Refining a minibinder against an Escherichia coli DUF2686 family protein

The binder covers a surface of this Escherichia coli DUF2686 family protein made up of a strand, an acidic spot just before it, and a largely nonpolar patch where a helix runs into a loop.

Target sequence: LFAPSLAEGLRLNLFMKSPSYPVEDYTVHEITLGPGCNVPGYAGTTIGYISTLPVSQAKRWTNEQPRIDIYIDQIITVSGVANSSGFALAALLNANIGMGNDPIIGIEAYPGTAEIHAKMGYKVIPGDEDAKLKRMTLQPSSLPELFELKNGEWNYIGK

Starting minibinder, 84 residues: MEYRVFIFEDGELDTSSPLARGDELLSLEEVVEAFREFLATPESERSAIVLVVEGPNVRSVKLFRAGRRERVEAFLRRLEAAAR

Structure prediction before any mutation:
């Protein structure tokens, strides 16, 4: 159901990866509920993990087209926690260093999954409509019904 | 956001180096300085450097193994831009 603890994930990233694997390109984000926050049906504090890459290491994304600031390689959230993916994205945006207040997130949707991501606010880039792996973007500032930036902090407000 | 910088040598946490800030909370400017100092010494060839960023709902870990100077330099430029 759910990914290993942050301590185990940190150990795997710091000490166990092959030297030939470019672990230095990834950032690993553990997403948690805040103090005193309860989500119906979930008793734990960790609701997901996100791994991200700099755009320069996301081979199908170039500086020229289309612009993205954050590439999500993998996102895993608990099932049964409503809006966990939106909450995880807001938490990621708040931890991001050097991207400013208007980042654009990029993903590559596996075959048959683009519609799922579209419900989350992702849009297929022009030219990938028939691609096997569709590149998609999400710009939180363009989705004020889902994301709110208030006092320098992103919040997920979707339903 | 709370920032912490750790130094690891041979897979062990280094607690004796002047660069080994450990559980000390740093400002973003202090993180920049720690990375600059790391790159300025031979320690970057022998040691890993780890930045942990922690907020109310997230803990992010960025790791550079020993001998990854170009990647650390690129990351330092991002830190510097964010600190301005």
């Amino acid at each position: 159901l759910f990914a290993p603890s942050l301590a185990e994930g940190l150990r795997l990233n710091l000490f166990m990866k092959s030297p030939s694997y470019p672990v230095e390109d990834y950032t690993v984000h553990e997403i948690t509920l805040g103090p005193g926050c309860n989500v119906p049906g979930y008793a734990g504090t960790t609701i997901g993990y996100i791994s991200t890459l700099p755009v320069s290491q996301a081979k199908r994304w170039t500086n020229e087209q289309p612009r993205i600031d954050i590439y999500i390689d993998q996102i895993i959230t608990v099932s049964g926690v409503a809006n966990s993916s939106g909450f995880a994205l807001a938490a990621l945006l708040n931890a991001n260093i050097g991207m400013g207040n208007d980042p654009i997130i990029g993903i590559e949707a596996y075959p048959g999954t683009a519609e799922i991501h579209a419900k989350m606010g992702y849009k297929v880039i022009p030219g990938d409509e028939d691609a096997k792996l569709k590149r998609m973007t999400l710009q939180p500032s363009s989705l004020p019904e889902l994301f709110e930036l208030k006092n320098g902090e992103w919040n997920y407000i979707g339903k | 956001m709370e920032y912490r910088v750790f130094i690891f040598e041979d897979g062990e946490l280094d607690t004796s180096s002047p660069l080994a800030r450990g559980d000390e909370l740093l400002s973003l400017e202090e993180v920049v300085e720690a990375f600059r100092e790391f790159l300025a010494t031979p320690e970057s060839e022998r040691s890993a450097i780890v930045l942990v960023v922690e907020g109310p709902n997230v803990r992010s870990v960025k790791l550079f193994r020993a001998g990854r100077r170009e990647r650390v330099e690129a990351f330092l430029r991002r830190l510097e831009a964010a600190a301005r």

The binder's third strand pairs with the target backbone at Val28 and Glu30. Its basic side chains meet target Glu24 and Asp25, and nonpolar ones rest against target Ile31, Ala95 and Ile97. All structures and effects on binding here come from computation, not experiment. Each variant is made from and compared with the baseline, the best design so far.

Problem: In which direction does R68M+R78L shift predicted affinity?

Solution: Neither; affinity is likely about unchanged, and the baseline stays. In a binder loop, Met68 still touches target Glu24 but lacks the salt bridge of Arg68. In the third helix, Leu78 gives up the hydrogen bond from Arg78 to the backbone of target Ile97 and only grazes that region. The binder shifts, bringing its Tyr3 against Ile97, which may offset the losses.

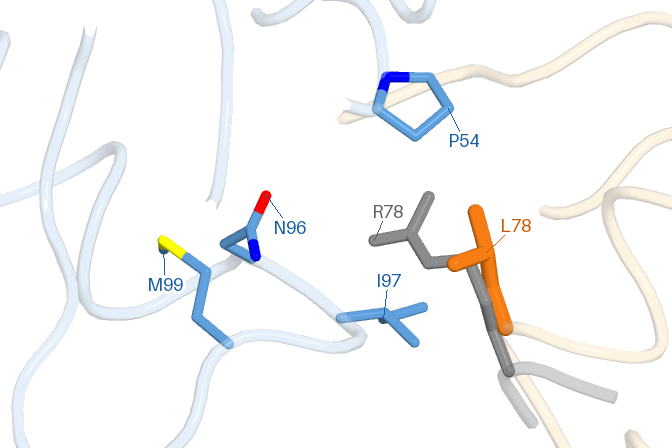
R78L beside target Pro54, Asn96, Ile97 and Met99, with the old side chain gray, the new one orange and target residues blue. Throughout, dashed lines are the polar contacts of just the one model drawn; some don't hold up in repeat predictions, and the text doesn't count them.

Problem: Is R59D bad news for binding?

Solution: Yes, predicted binding suffers greatly, and the replacement is dropped. Binder Arg59, in the third strand, lies against target Leu6 and pairs through its backbone with target Glu30. The variant cannot be placed reliably, so its contacts are unknown. Plausibly, the short, negative aspartate is repelled by Glu30.

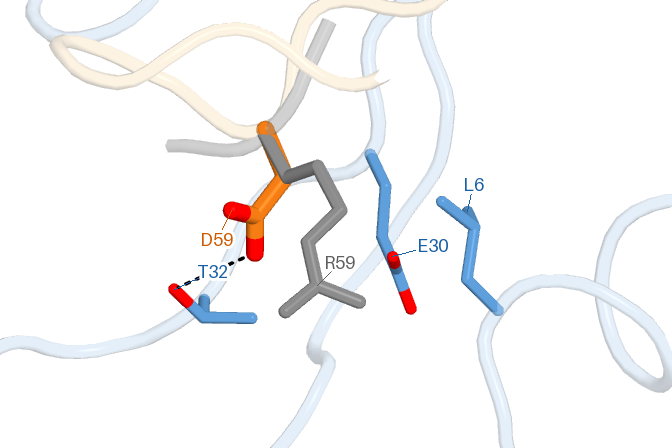
R59D with target Leu6, Glu30 and Thr32.

Problem: Is L79M deleterious to binding?

Solution: No, it is predicted to be advantageous, and it joins the baseline. Both leucine and methionine reach from the binder's third helix to target Ile97. The flexible methionine may fit that nonpolar side chain better, although the contacts show no clear gain, and binder Arg78 loses its hydrogen bond to the Ile97 backbone.

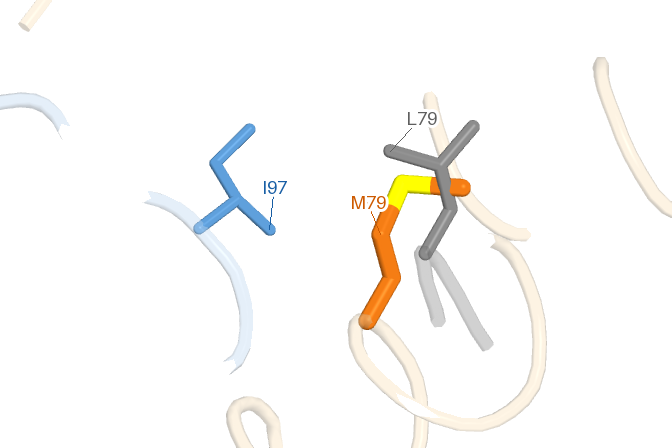
L79M with target Ile97.

Problem: Is V58N harmful or helpful to the complex?

Solution: Harmful, by prediction, so valine stays. Binder Val58, in the third strand, nestles against target Ile31 and Ala95. Asn58 keeps only Ala95, and neighbouring binder Asn57 leaves target Phe87. A polar amide probably suits this nonpolar patch poorly.

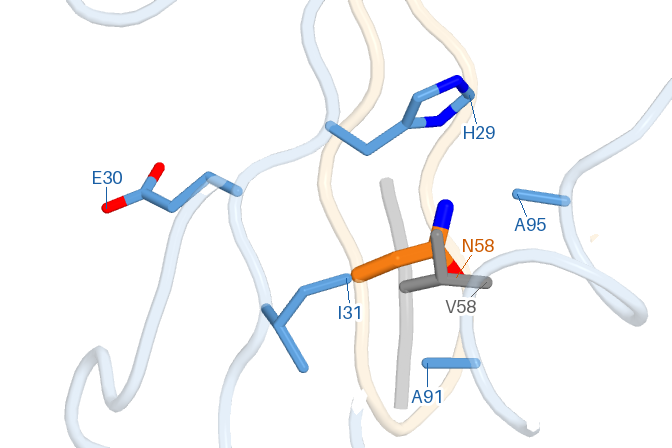
V58N among target His29, Glu30, Ile31, Ala91 and Ala95.

Problem: Does D23E strengthen the binder's hold on the target?

Solution: Yes, modelled binding strengthens, and the baseline now carries L79M+D23E. This binder loop residue keeps its negative charge and grows by a methylene group. Neither version makes lasting contact with the target, so the contacts do not explain the gain.

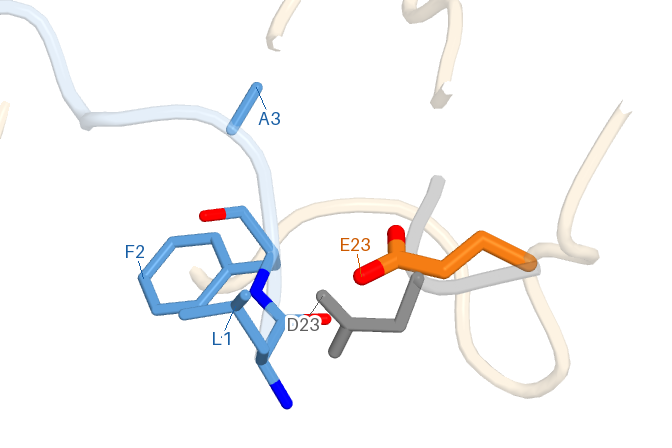
D23E with target Leu1, Phe2 and Ala3.

Problem: Does A20S+R21G sacrifice binding strength?

Solution: Yes, predicted strength falls, and the pair is set aside. These binder loop positions have no steady hold on the target before or after. Binder Arg65 and Arg71 even gain salt bridges to target Glu24, leaving the decline unexplained.

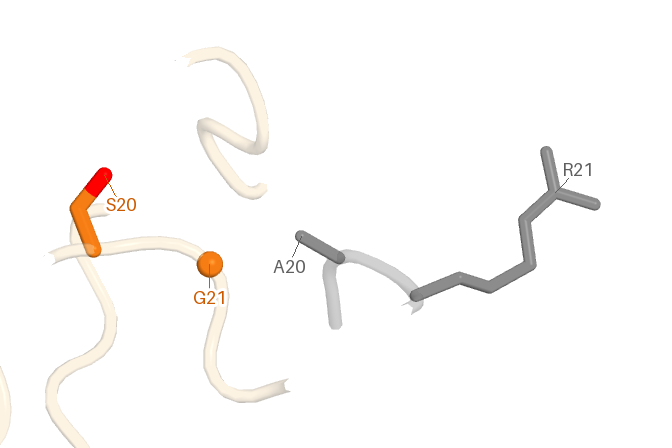
A20S+R21G, with the old binder laid onto the new pose and no target residue near enough to draw.

Problem: Which way does D14E+E54D move predicted affinity?

Solution: Downward, so neither replacement is kept. Binder loop residue Asp14 only brushes target Ser5, whereas the longer Glu14 forms a salt bridge with target Arg11. In the binder's second strand, shortening Glu54 removes a faint contact with target Leu1. The pose shifts and adds packing against target Leu6 and Glu24. These gains do not explain the drop, and neither replacement can be singled out.

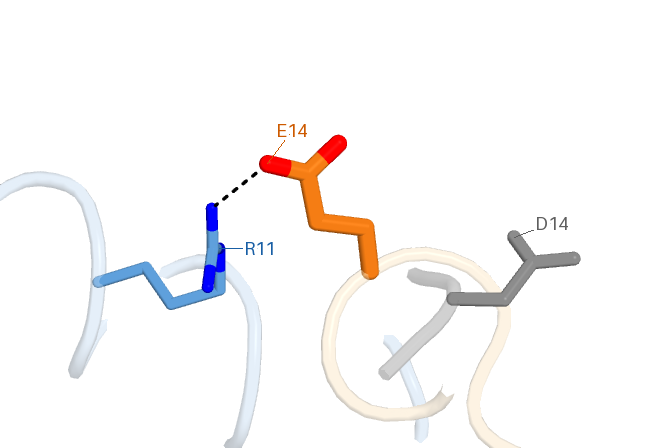
D14E with target Arg11, the old binder laid onto the new pose.

Problem: Is A20S on its own bad news for binding?

Solution: Yes, computed binding suffers, and the baseline stands. Serine adds a hydroxyl to the binder loop but, like alanine, does not engage the target. Binder Arg65 gains a salt bridge to target Glu24, which offers no reason for the loss.

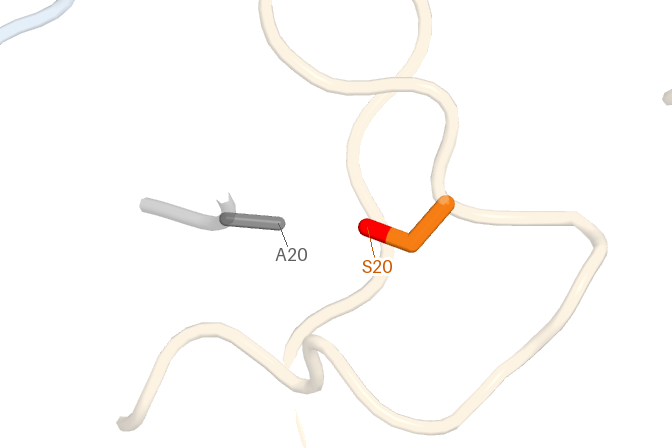
A20S, with the old binder laid onto the new pose and no target residue in drawing range.

Problem: Is R21G on its own deleterious to binding?

Solution: Yes, it is predicted to be deleterious, and Arg21 stays. Neither residue holds the target from this loop. Elsewhere, binder Val52 meets target Phe2 and binder Arg65 bridges to target Glu24. Glycine may loosen the loop, but the contacts cannot establish that.

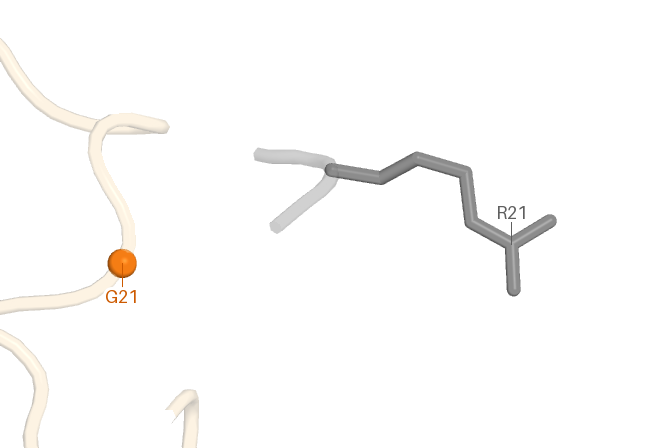
R21G, with the old binder laid onto the new pose and no target residue close enough to show.

Problem: Does L51N harm or help the complex?

Solution: It harms the modelled complex and is discarded. Binder Leu51, in the second strand, lightly touches target Ile97; Asn51 has no lasting contact. The binder moves, gaining contacts at target Tyr21, Val23 and Glu24 while losing some at Phe87, Asn94 and Ala95. A polar residue here may disturb the packing that positions the binder.

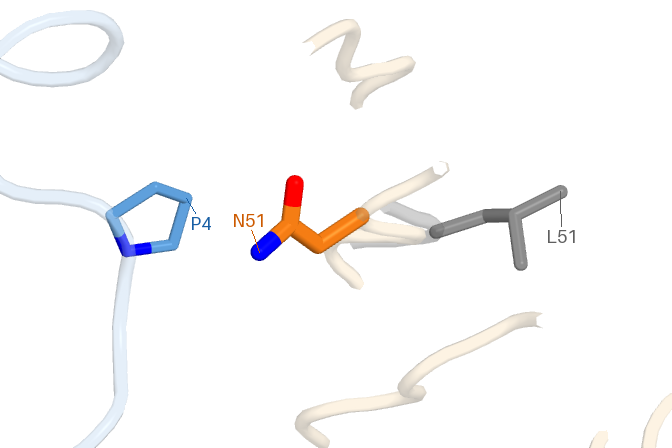
L51N with target Pro4, the old binder laid onto the new pose.

Problem: Does V58R+L63H strengthen the binder's grip?

Solution: No, predicted binding gets much weaker, and the baseline is retained. Both positions lie in the binder's third strand. Val58 touches target Ala95 in this baseline; Arg58 also reaches Ile31 and Ala91 and hydrogen bonds to the Asn94 backbone. His63, like leucine, only skims target Glu24. The pose changes, and binder Asn57 leaves target Phe87. A bulky, charged residue may crowd the nonpolar patch, though either replacement could be responsible.

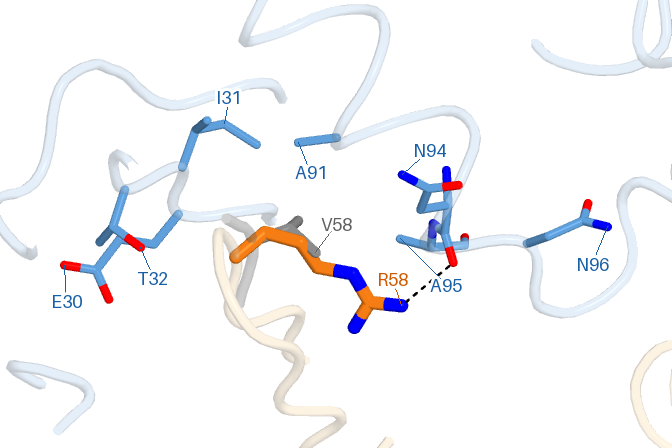
V58R among target Glu30, Ile31, Thr32, Ala91, Asn94, Ala95 and Asn96.

Problem: Does K62Q cost binding strength?

Solution: Yes, a great deal of predicted strength is lost, so lysine stays. From the third strand, binder Lys62 hydrogen bonds to the backbone of target Glu24 and Asp25 while lying against Thr27. Gln62 keeps that packing but bonds to Thr27 instead, and binder Val53 loses target Ile97. The shorter, neutral amide probably cannot stand in for lysine's charged tip at this acidic spot.

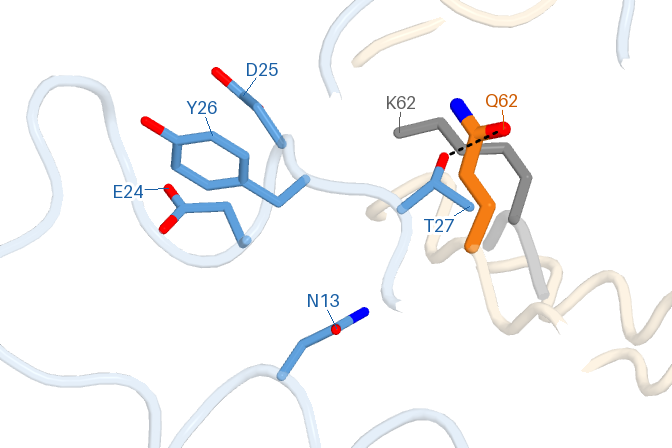
K62Q with target Asn13, Glu24, Asp25, Tyr26 and Thr27.

Problem: In which direction does V58M+R71K shift affinity?

Solution: Steeply downward in the prediction, and the pair is rejected. Binder Met58 extends beyond target Ala95 to His29, Ile31 and Leu92. In the third helix, Lys71 keeps the salt bridge to target Asp25 but loses Gln57. The binder shifts, adding contacts at target Glu24 and Thr32 and shedding others at Phe87, Asn94 and Ile97. The blame cannot be divided, but every replacement of Val58 fits a preference for a compact nonpolar residue.

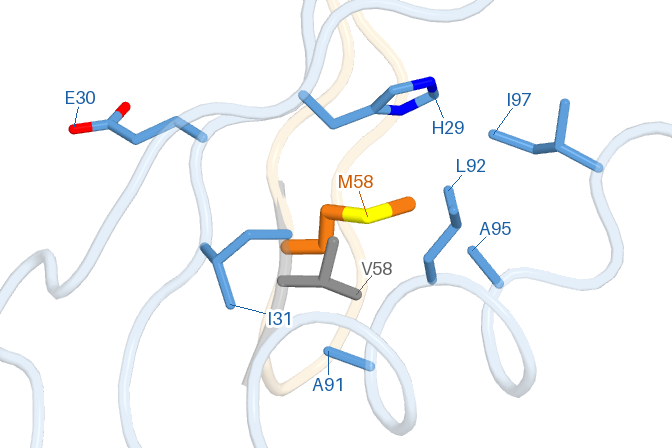
V58M among target His29, Glu30, Ile31, Ala91, Leu92, Ala95 and Ile97.

Problem: Is N57D+F75Y bad news for binding?

Solution: Yes, expected binding suffers badly, and neither replacement carries forward. In the binder loop, Asp57 keeps the backbone pairing with target Thr32 and adds a bond to the Gly34 backbone, but loses the contact Asn57 has with Phe87. In the third helix, Phe75 rests on target Ile97, whereas Tyr75 finds no stable partner in the shifted pose. Added polarity beside nonpolar surfaces may hurt at either position.

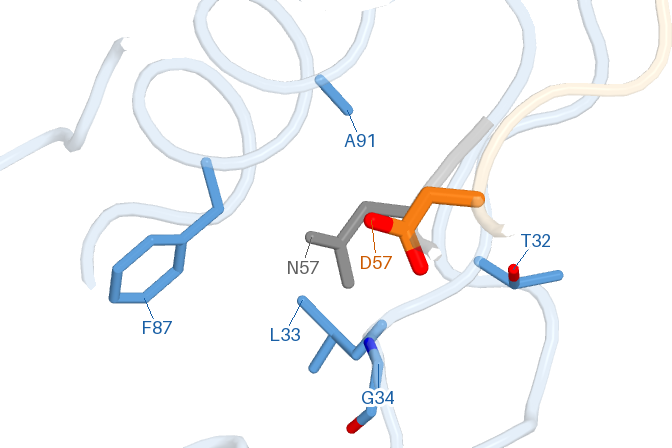
N57D with target Thr32, Leu33, Gly34, Phe87 and Ala91.

Problem: Is V53M deleterious to binding?

Solution: Yes, severely so by prediction, and valine stays. Binder Val53, in the second strand, sits against target Ile97. With methionine, no dependable arrangement of the complex emerges. The longer side chain may not fit between the binder's core and the target.

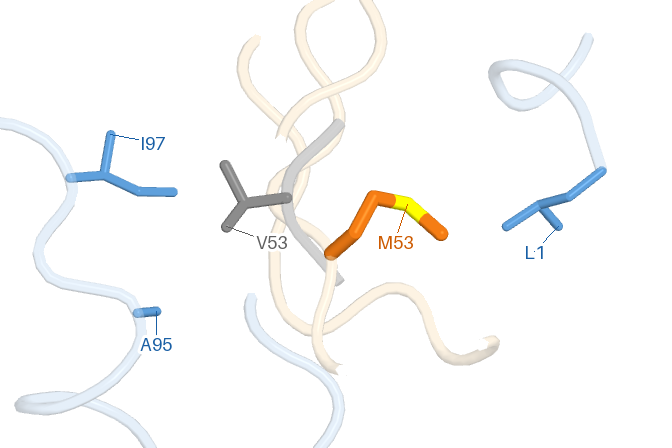
V53M with target Leu1, Ala95 and Ile97, the variant laid onto the earlier design's pose.

Problem: Is A20S+V31A harmful or helpful to the complex?

Solution: Helpful, by prediction, and both replacements enter the baseline. Neither binder position, 20 in the loop or 31 in the first helix, makes steady target contact before or after, so the contacts give no explanation. Because A20S alone is unfavorable on the same baseline, V31A makes the difference when Ser20 is present, perhaps by adjusting the binder's internal packing. V31A alone is untested.

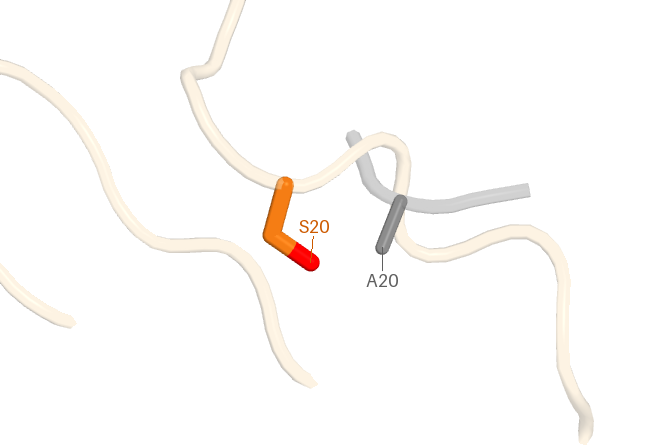
A20S, with no target residue near enough to draw.

The best design overall carries A20S+D23E+V31A+L79M. Its interface is modelled with confidence, and its predicted binding is far better than that of the starting design.

Final sequence: MEYRVFIFEDGELDTSSPLSRGEELLSLEEAVEAFREFLATPESERSAIVLVVEGPNVRSVKLFRAGRRERVEAFLRRMEAAAR

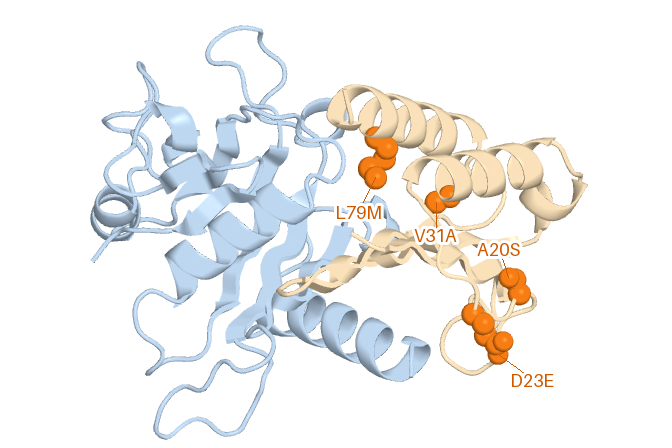
The whole final complex, with the target pale blue, the binder pale orange and side chains that differ from the start as orange spheres.

The predictions favor a binder whose residues 57 to 62 follow the target strand and pair with its backbone. They prefer neutral Asn57 beside target Phe87, compact nonpolar Val58 against Ile31 and Ala95, positive Arg59 by Glu30, and long, positive Lys62 reaching the backbone of Glu24 and Asp25. Binder Arg68 and Arg71 complement that acidic spot, though the Arg68 salt bridge appears dispensable in the one pairing tried. Around target Ile97, the predictions favor a nonpolar cluster of small Val53, aromatic Phe75 and flexible Met79 from the binder.

They argue against an acid at binder position 59, a shorter neutral residue at 62, polarity at 51 or 58, and extra bulk at 53 and probably 58. Positions off the interface can move predicted binding either way, and new contacts alone are no sign of progress. The favored designs keep the strand pairing and the nonpolar packing together.